# Side-chain swaps in a minibinder for a DUF3088 protein

The target is a DUF3088 domain-containing protein from Pseudomonadota.

Target sequence: MSLSRDTLFIIKAPFEDRALEGTWFCTSCATMEGALLANPHWANRIDVRRSEFPRPRREIINLIGEGNQSMPVLVLAGGATPPADAKEFEGRYFLDEPKPITRYLAATYGGAGPHP

Starting binder sequence: NIEEIEKEFEEEFKSAPNEEEYAIFLAKELEEILKNGADELKLEKLKEKLILLKEKLKEKYGEKAKSNEKIAAYYNKVREQIKSLGEIVSSKLQ

Co-folded model of the target and the binder:
């Protein structure tokens, strides 16, 4: 099933990690929250889904497979032109790092891109 | 697939002389995973084994460590080994 909108998955903060003690936030996901704050119009064009930390991450698995569960991740809409650095799973394209993601969003929807 | 990971853990753990030696075994497995492309599914399985080892350690020694200096030393030593491995695995599995 093809996505109608580019979909960004971000980990909710704070969270617990069973392998570690204490409470945490994901620094890459915090970067995405900052990018959304700087580019509020992106929220009207893409689907932003804030998810719980523990695996399995079933929504992501259903889209891009068990081997690609890391967040943040942008799964491209069906029919999107994937950038050259996009990864692929069964015909779906995705970006799984903050700079590639925000570069793509700025190029596609306008706004401020990631500073080098 | 959690049931299969638990089964594999129990078989491997039985084969190890103790908790510390099993932590060393898992450290070697982690090194191999990282050397061979850091496959996320393998990392996730290793993370679950680390969690299971932490639980076994706490179950066996957690209360006794509060009142026995020798047990506390061993318990904390292995707990720090598990924590170190967990930090590496979790950093790769964001």
């Amino acid at each position: 099933m093809s996505l109608s909108r580019d979909t960004l998955f971000i980990i909710k903060a704070p969270f617990e990690d069973r392998a570690l003690e204490g409470t945490w936030f994901c620094t890459s996901c915090a970067t995405m929250e900052g990018a959304l704050l700087a580019n509020p119009h992106w929220a009207n064009r893409i689907d932003v889904r804030r998810s719980e930390f523990p695996r399995p991450r079933r929504e992501i698995i259903n889209l891009i497979g068990e081997g690609n569960q890391s967040m943040p991740v942008l799964v491209l809409a069906g029919g999107a032109t994937p950038p050259a650095d996009a990864k692929e799973f069964e015909g779906r394209y995705f970006l799984d790092e903050p700079k590639p993601i925000t570069r793509y969003l700025a190029a596609t929807y306008g706004g401020a891109g990631p500073h080098p | 697939n959690i049931e299969e990971i638990e089964k594999e853990f129990e078989e491997e753990f039985k084969s190890a002389p103790n908790e510390e030696e099993y932590a060393i075994f898992l450290a070697k497995e982690l090194e191999e995973i990282l050397k061979n492309g850091a496959d996320e599914l393998k990392l996730e399985k290793l993370k679950e084994k680390l969690i299971l080892l932490k639980e076994k350690l706490k179950e066996k020694y957690g209360e006794k460590a509060k009142s026995n200096e020798k047990i506390a030393a061993y318990y904390n030593k292995v707990r720090e080994q598990i924590k170190s491995l967990g930090e590496i695995v979790s950093s790769k599995l964001q």

Nothing here is measured in a lab; all structures and effects on binding are a model's predictions.

Round 1. Imagine a binder that differs from the reference (the best design so far, initially the starting one) only by E40D, K47R and I51L. How would its affinity compare? Result: far lower predicted affinity, so the swaps are dropped. All three sit in the binder's helix 3. In the reference, Glu40 forms a salt bridge with target Arg55 and hydrogen bonds with target Gln69 and Ser70, Lys47 pairs with target Asp17, and Ile51 rests against target Arg18 and Ala19. The variant cannot be placed reliably on the target. Even conservative swaps alter reach and shape, though none of these can be blamed individually.

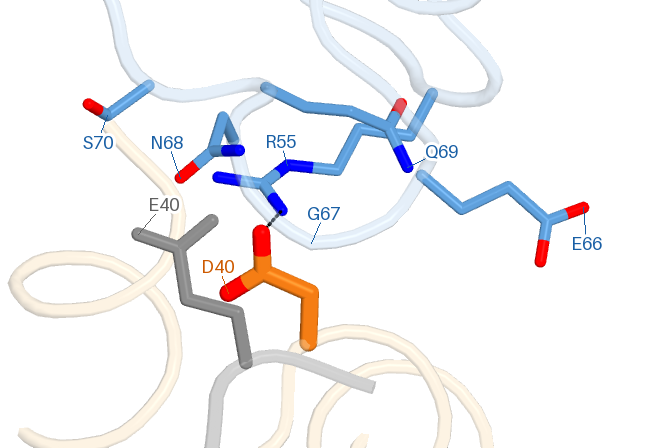
E40D near target Arg55, Gly67, Gln69 and Ser70, with the old side chain in gray, the new one in orange and target residues in blue. Throughout, dashed lines are the polar contacts of just the one model drawn; the discussion ignores those that don't recur across predictions.

Round 2. What is the call on E6K, S15K and A16F: keep, cut or indifferent? Result: indifferent; predicted binding is flat, and the reference stays. These positions, in the binder's helix 1 and the following loop, make no lasting contact with the target before or after. That probably explains why a charge reversal, an extra lysine and a new ring pass unnoticed.

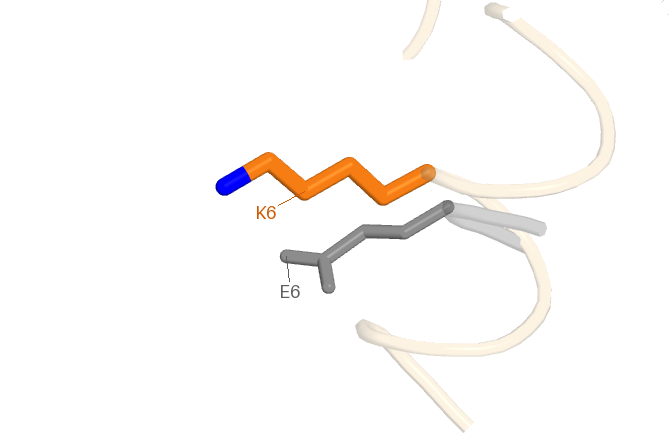
E6K, with no target residue close enough to draw.

Round 3. Is I2L likely to make the binder stickier? Result: no, binding is predicted to stay about the same, and the swap is not kept. One hydrophobic side chain replaces its isomer at the start of helix 1, and neither engages the target.

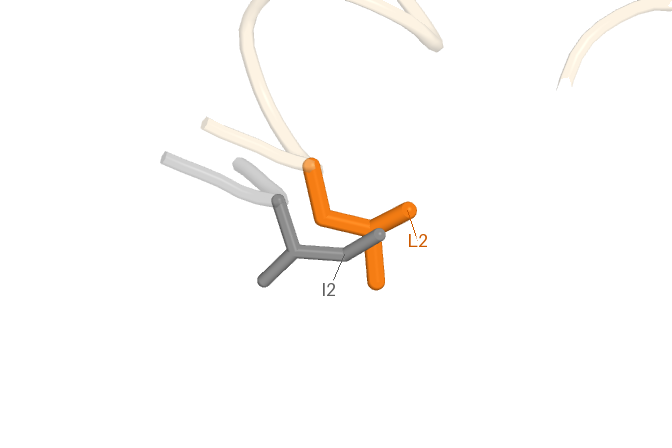
I2L, with no target residue near enough to appear.

Round 4. Could E40I, I51E and K92N weaken the interaction? Result: yes, the model predicts a large loss, so the reference stands. Isoleucine cannot make the polar bonds of binder Glu40, and Glu51 puts a charge where a hydrophobic side chain meets target Arg18 and Ala19. Binder Lys92, in helix 4, only grazes target Ser70. The first two swaps are plausible culprits, but the variant has no dependable bound structure to check against.

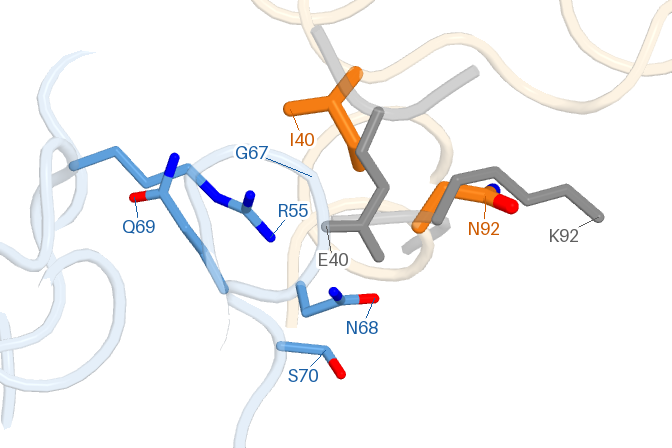
E40I and K92N beside target Arg55, Gly67, Gln69 and Ser70.

Round 5. Does the variant with I51V, G86A and E87L hold the target more tightly? Result: seemingly yes; predicted binding improves, and this becomes the reference. Binder Val51 keeps the contacts with target Arg18 and Ala19. In helix 4, Gly86 hardly reaches target Leu20, whereas Ala86 settles against both Ala19 and Leu20. Binder Leu87 meets that same leucine in place of a charged glutamate. A better hydrophobic match to this target loop is a reasonable explanation, and alanine also favors a helix more than glycine does, but the credit belongs to the set.

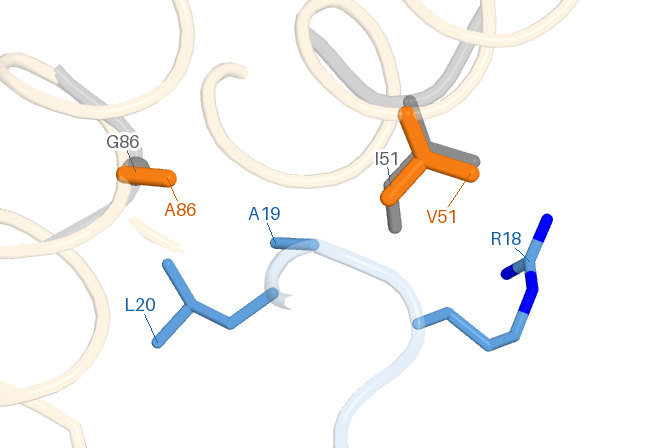
I51V and G86A with target Arg18, Ala19 and Leu20.

Round 6. After E44Y, how well does the binder bind? Result: about as well as before, by prediction, so Glu44 stays. Either side chain at this helix 3 position lies against target Arg55. A salt bridge appears elsewhere, between binder Arg79 and target Glu21, without a clear net benefit.

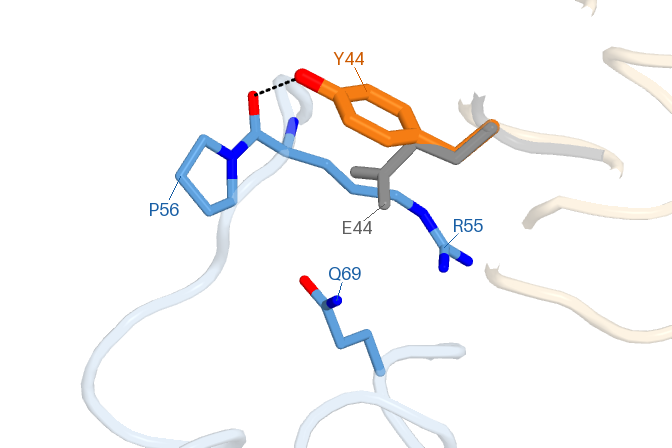
E44Y with target Arg55, Pro56 and Gln69.

Round 7. Suppose the only difference from the reference is K47Y. How does affinity compare? Result: higher predicted affinity, and the swap is carried forward. Binder Tyr47 replaces the salt bridge to target Asp17 with a hydrogen bond, adds another to the backbone of target Arg18, and still touches target Ala19. A rigid ring with a polar tip seems to suit a loop that offers both a small hydrophobic surface and hydrogen-bond partners. Elsewhere, binder Leu93 gains a backbone hydrogen bond to target Arg57, while binder Glu40 loses its bond to target Ser70.

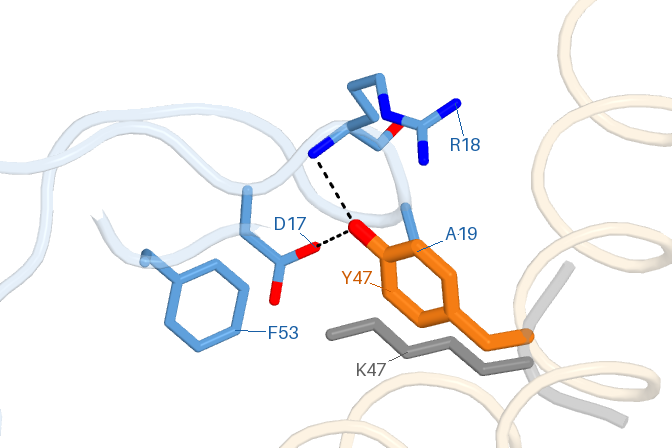
K47Y among target Asp17, Arg18, Ala19 and Phe53.

Round 8. Keep, cut or indifferent on E48V, L87F, S90D and L93A? Result: cut; predicted binding is far worse, and the model finds no convincing way to seat the variant. Valine cannot maintain binder Glu48's salt bridge to target Arg18. Asp90 puts a negative charge where serine donates a hydrogen bond to target Asp17, inviting repulsion. Binder Phe87 brings more bulk toward target Leu20, and Ala93 offers less surface to target Arg55. Any of these could contribute.

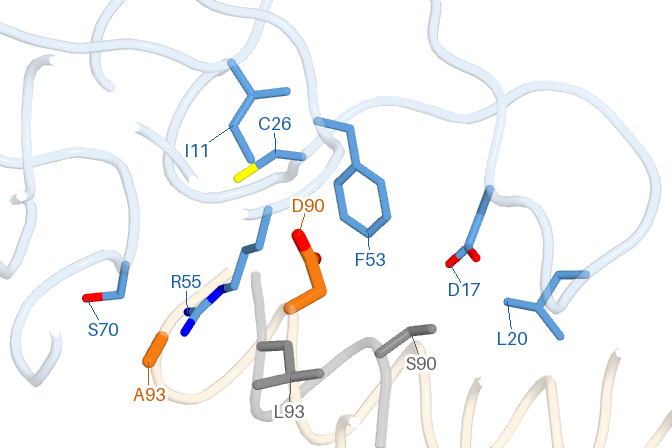
L93A and S90D, laid onto the reference's pose, near target Asp17, Leu20, Phe53 and Arg55.

Round 9. Is Y47I likely to make the binder stickier? Result: no, it is predicted to be less sticky, and Tyr47 stays. Isoleucine preserves the contact with target Ala19 but loses the hydrogen bonds to target Asp17 and Arg18. Binder Leu93 also lets go of target Arg57, although binder Glu40 recovers contacts with target Gly67 and Ser70. This single swap suggests that hydrophobic contact alone cannot match what tyrosine supplies.

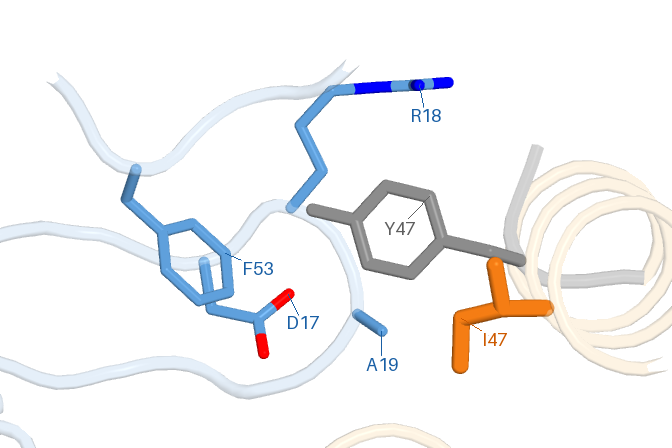
Y47I among target Asp17, Arg18, Ala19 and Phe53.

Round 10. Could N68D weaken the interaction? Result: unlikely; modelled binding stays similar, and the reference is unchanged. Position 68 lies in a binder loop, where neither the amide nor the acid has a steady partner on the target.

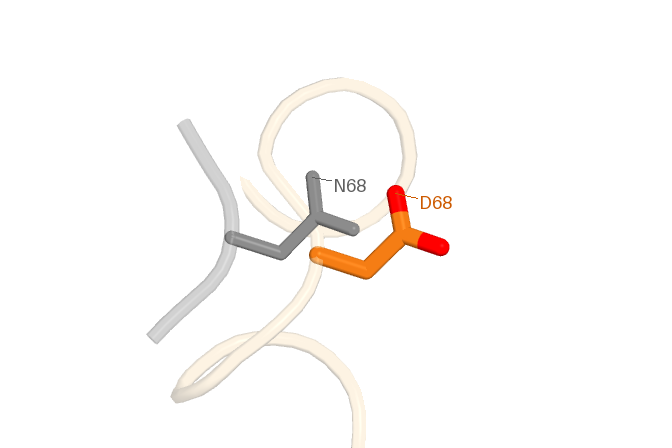
N68D, with no target residue within drawing range.

Round 11. Does a variant carrying E11K, E40Q, L41K and L52F grip more tightly? Result: seemingly yes; the computed grip improves, and all four swaps enter the reference. Binder Gln40 holds target Arg55 through a hydrogen bond instead of a salt bridge. Next to it in helix 3, Leu41 has no steady contact at this stage, while Lys41 forms a salt bridge with target Glu66. Adding a positive charge and removing a negative one near that glutamate may explain the gain, though neither swap is tested alone. Binder positions 11 and 52 stay out of contact.

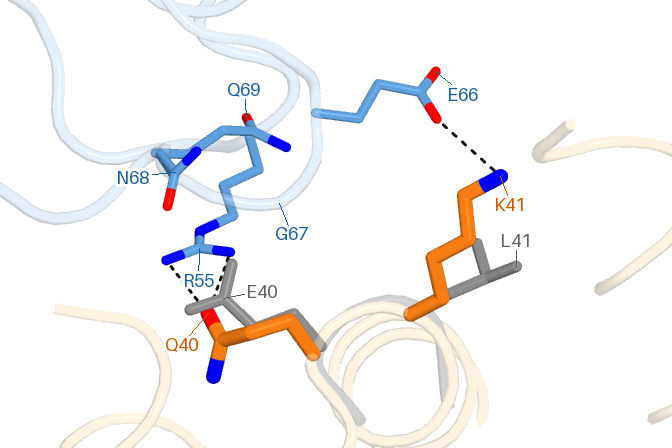
E40Q and L41K facing target Arg55, Glu66, Gly67 and Gln69.

Round 12. How well does the binder do after K41L, E48F and V51A? Result: predicted binding is about the same, so none is kept. Binder Leu41 touches target Glu66 without a salt bridge, Phe48 trades the pairing with target Arg18 for contact with target Arg55, and Ala51 retains valine's partners. Binder Leu93 loses its bond to target Arg57. Meanwhile, target Arg18 picks up contact with binder Phe52 and a salt bridge with binder Glu55, which may offset the losses.

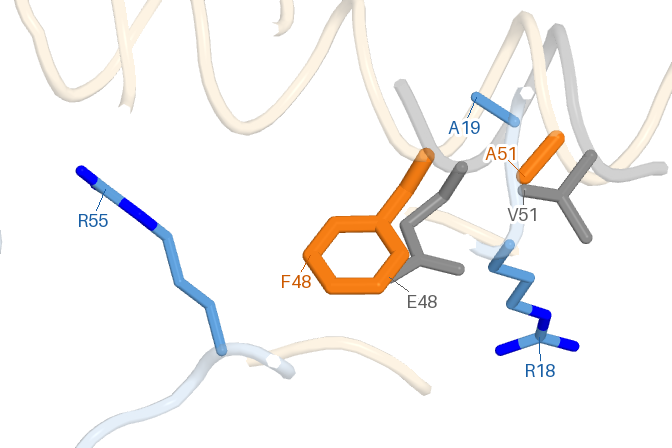
V51A and E48F with target Arg18, Ala19 and Arg55.

Round 13. Picture the reference with Q40Y, K54Q and L87I. How would affinity compare? Result: comparable predicted affinity, and the reference holds. Binder Tyr40 leaves target Arg55 to lie against target Glu66 and Gly67, hydrogen bonding to the former. In helix 3, Lys54 bonds to the target backbone at Arg18 and Leu20 and pairs with target Glu21; Gln54 bonds to the target's Ala19 backbone instead. Binder Ile87 still meets target Leu20, while binder Glu44 loses a hydrogen bond to target Gln69. The new contacts appear roughly to balance the lost ones.

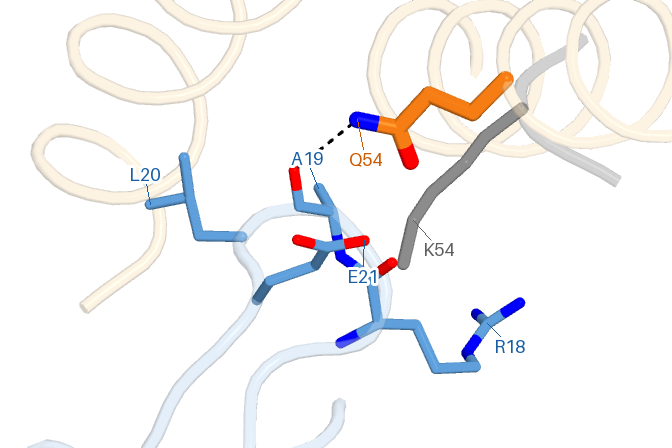
K54Q beside target Arg18, Ala19, Leu20 and Glu21.

Round 14. What is the call on L93V: keep, cut or indifferent? Result: cut; predicted binding worsens. At the end of helix 4, Leu93 leans on target Arg55 and makes backbone hydrogen bonds to target Arg55 and Arg57. Valine retains only the bond to Arg55. The Arg57 bond also disappears in round 12 at no net cost, so the shorter side chain's lost contact may matter more. Valine's poorer fit to helices could also play a part.

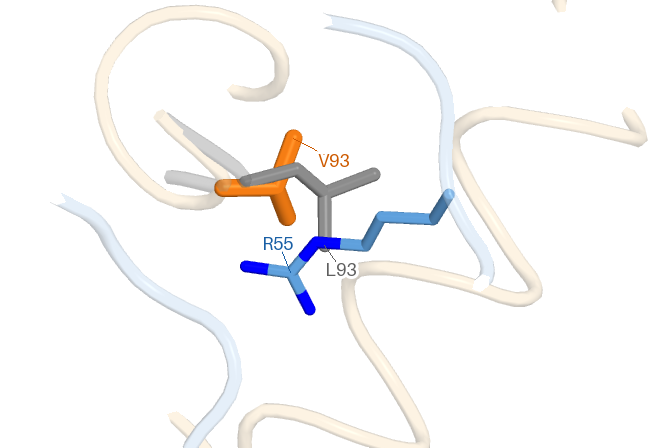
L93V next to target Arg55.

Round 15. Are Y47H, K83E, S90L and Q94E likely to make the binder stickier? Result: no, it is predicted to be far less sticky, and the set is discarded. No trustworthy complex emerges, leaving only the old contacts as clues. Binder Tyr47 and Ser90 both hydrogen bond to target Asp17; histidine has less reach, and leucine has no polar group. The binder's terminal Gln94 touches target Cys26 and bonds through its backbone to target Arg57 and Met71, a setting where extra charge may be unwelcome. Binder Lys83 merely brushes target Leu20.

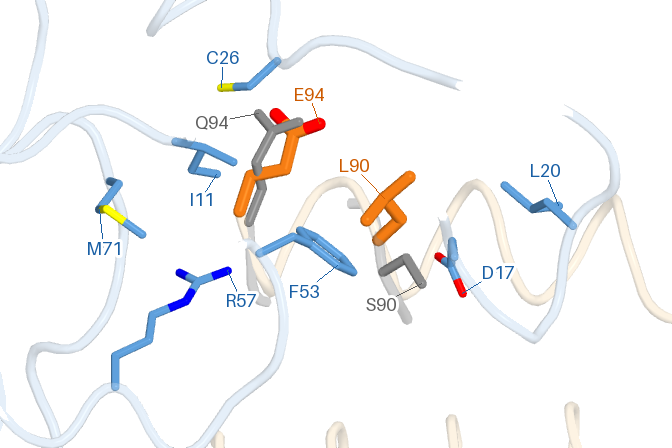
Q94E and S90L near target Asp17, Leu20, Cys26, Arg57 and Met71.

Round 16. Could E44N, Y47K, L87I and L93F weaken the interaction? Result: yes, the predicted weakening is large, and the swaps are rejected. Binder Glu44 has a salt bridge to target Arg55 and a hydrogen bond to target Gln69, whereas the shorter, neutral Asn44 scarcely reaches Arg55. Binder Lys47 pairs with target Asp17 but lacks tyrosine's bond to target Arg18. Binder Ile87 only skims target Leu20, Phe93 touches target Arg55 without either backbone bond, and Lys54 slips off target Ala19. The cost is probably spread across both helices, with round 7 suggesting that Y47K contributes.

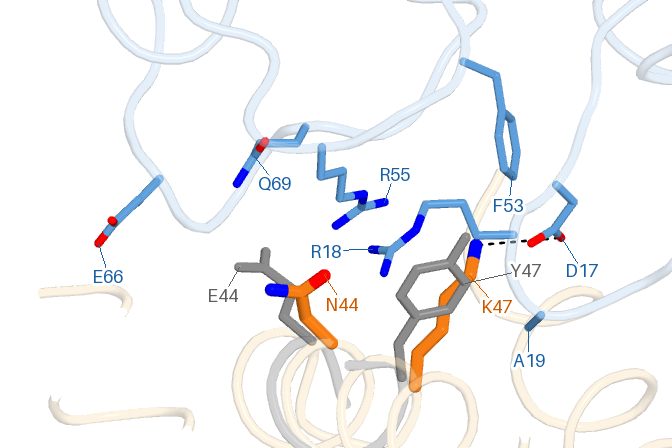
Y47K and E44N with target Asp17, Arg18, Ala19, Arg55 and Gln69.

Round 17. Does the variant with Q40E, E48Q, L93Q and Q94M hold on more tightly? Result: seemingly not; its predicted grip loosens, and the reference stays. Binder Gln93 and Met94 keep their backbone bonds and both touch target Phe53, with Met94 also reaching target Phe15. Binder Glu40 and Glu55 form salt bridges with target Arg55 and Arg18, respectively. However, binder Gln48 has no steady partner, position 93 stops leaning on target Arg55, and Glu44 loses its polar bonds to target Arg55 and Gln69. The losses apparently outweigh the gains, though the contacts do not settle why.

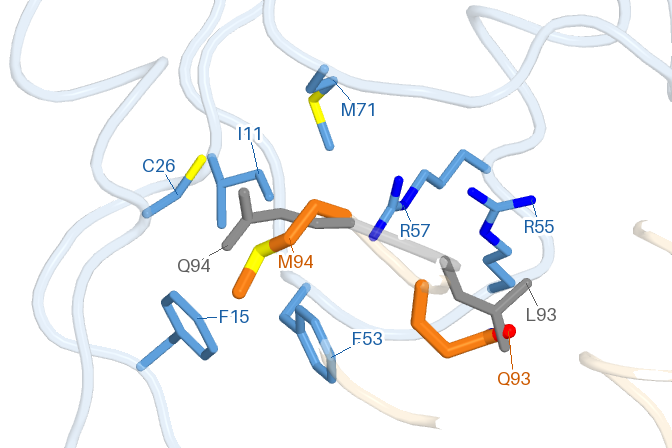
Q94M and L93Q among target Phe15, Cys26, Phe53, Arg55, Arg57 and Met71.

The best design overall is the one from round 11, which is predicted to bind far better than the start and has a confidently modelled interface. It carries I51V, G86A and E87L from round 5, K47Y from round 7, and E11K, E40Q, L41K and L52F from round 11.

Final binder sequence: NIEEIEKEFEKEFKSAPNEEEYAIFLAKELEEILKNGADQKKLEKLYEKLVFLKEKLKEKYGEKAKSNEKIAAYYNKVREQIKSLALIVSSKLQ

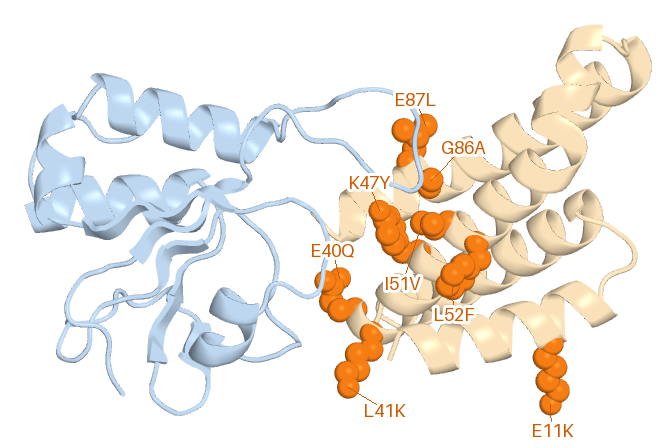
The whole final complex, with the target in pale blue, the binder in pale orange and side chains that differ from the start as orange spheres.

The predictions favor a binder whose helices 3 and 4 cover the target's Asp17 to Glu21 loop with both hydrophobic and polar groups. The clearest preference is tyrosine at binder position 47, which combines surface contact with hydrogen bonds and beats lysine and isoleucine in single swaps. Binder Val51, Ala86 and Leu87 are favored as a group around target Ala19 and Leu20. Nearby, binder Ser90 bonds to target Asp17, Glu48 to target Arg18, and Lys54 and Arg79 to target Glu21.

Around target Arg55, the predictions favor leucine over valine at binder position 93, with the backbone of the binder's last two residues bonded to target Arg55, Arg57 and Met71. Binder Gln40 and Lys41 suit target Arg55 and Glu66, though other combinations do about as well, and position 44 accepts glutamate or tyrosine.

The predictions argue against a purely hydrophobic isoleucine at binder position 47 or a shorter side chain at 93. Aspartate or isoleucine at 40, asparagine at 44, and replacements for Ser90 or Gln94 also merit caution, although they appear only within losing groups of swaps. The swaps confined to helix 1 and the binder's loops away from the target bring no predicted benefit.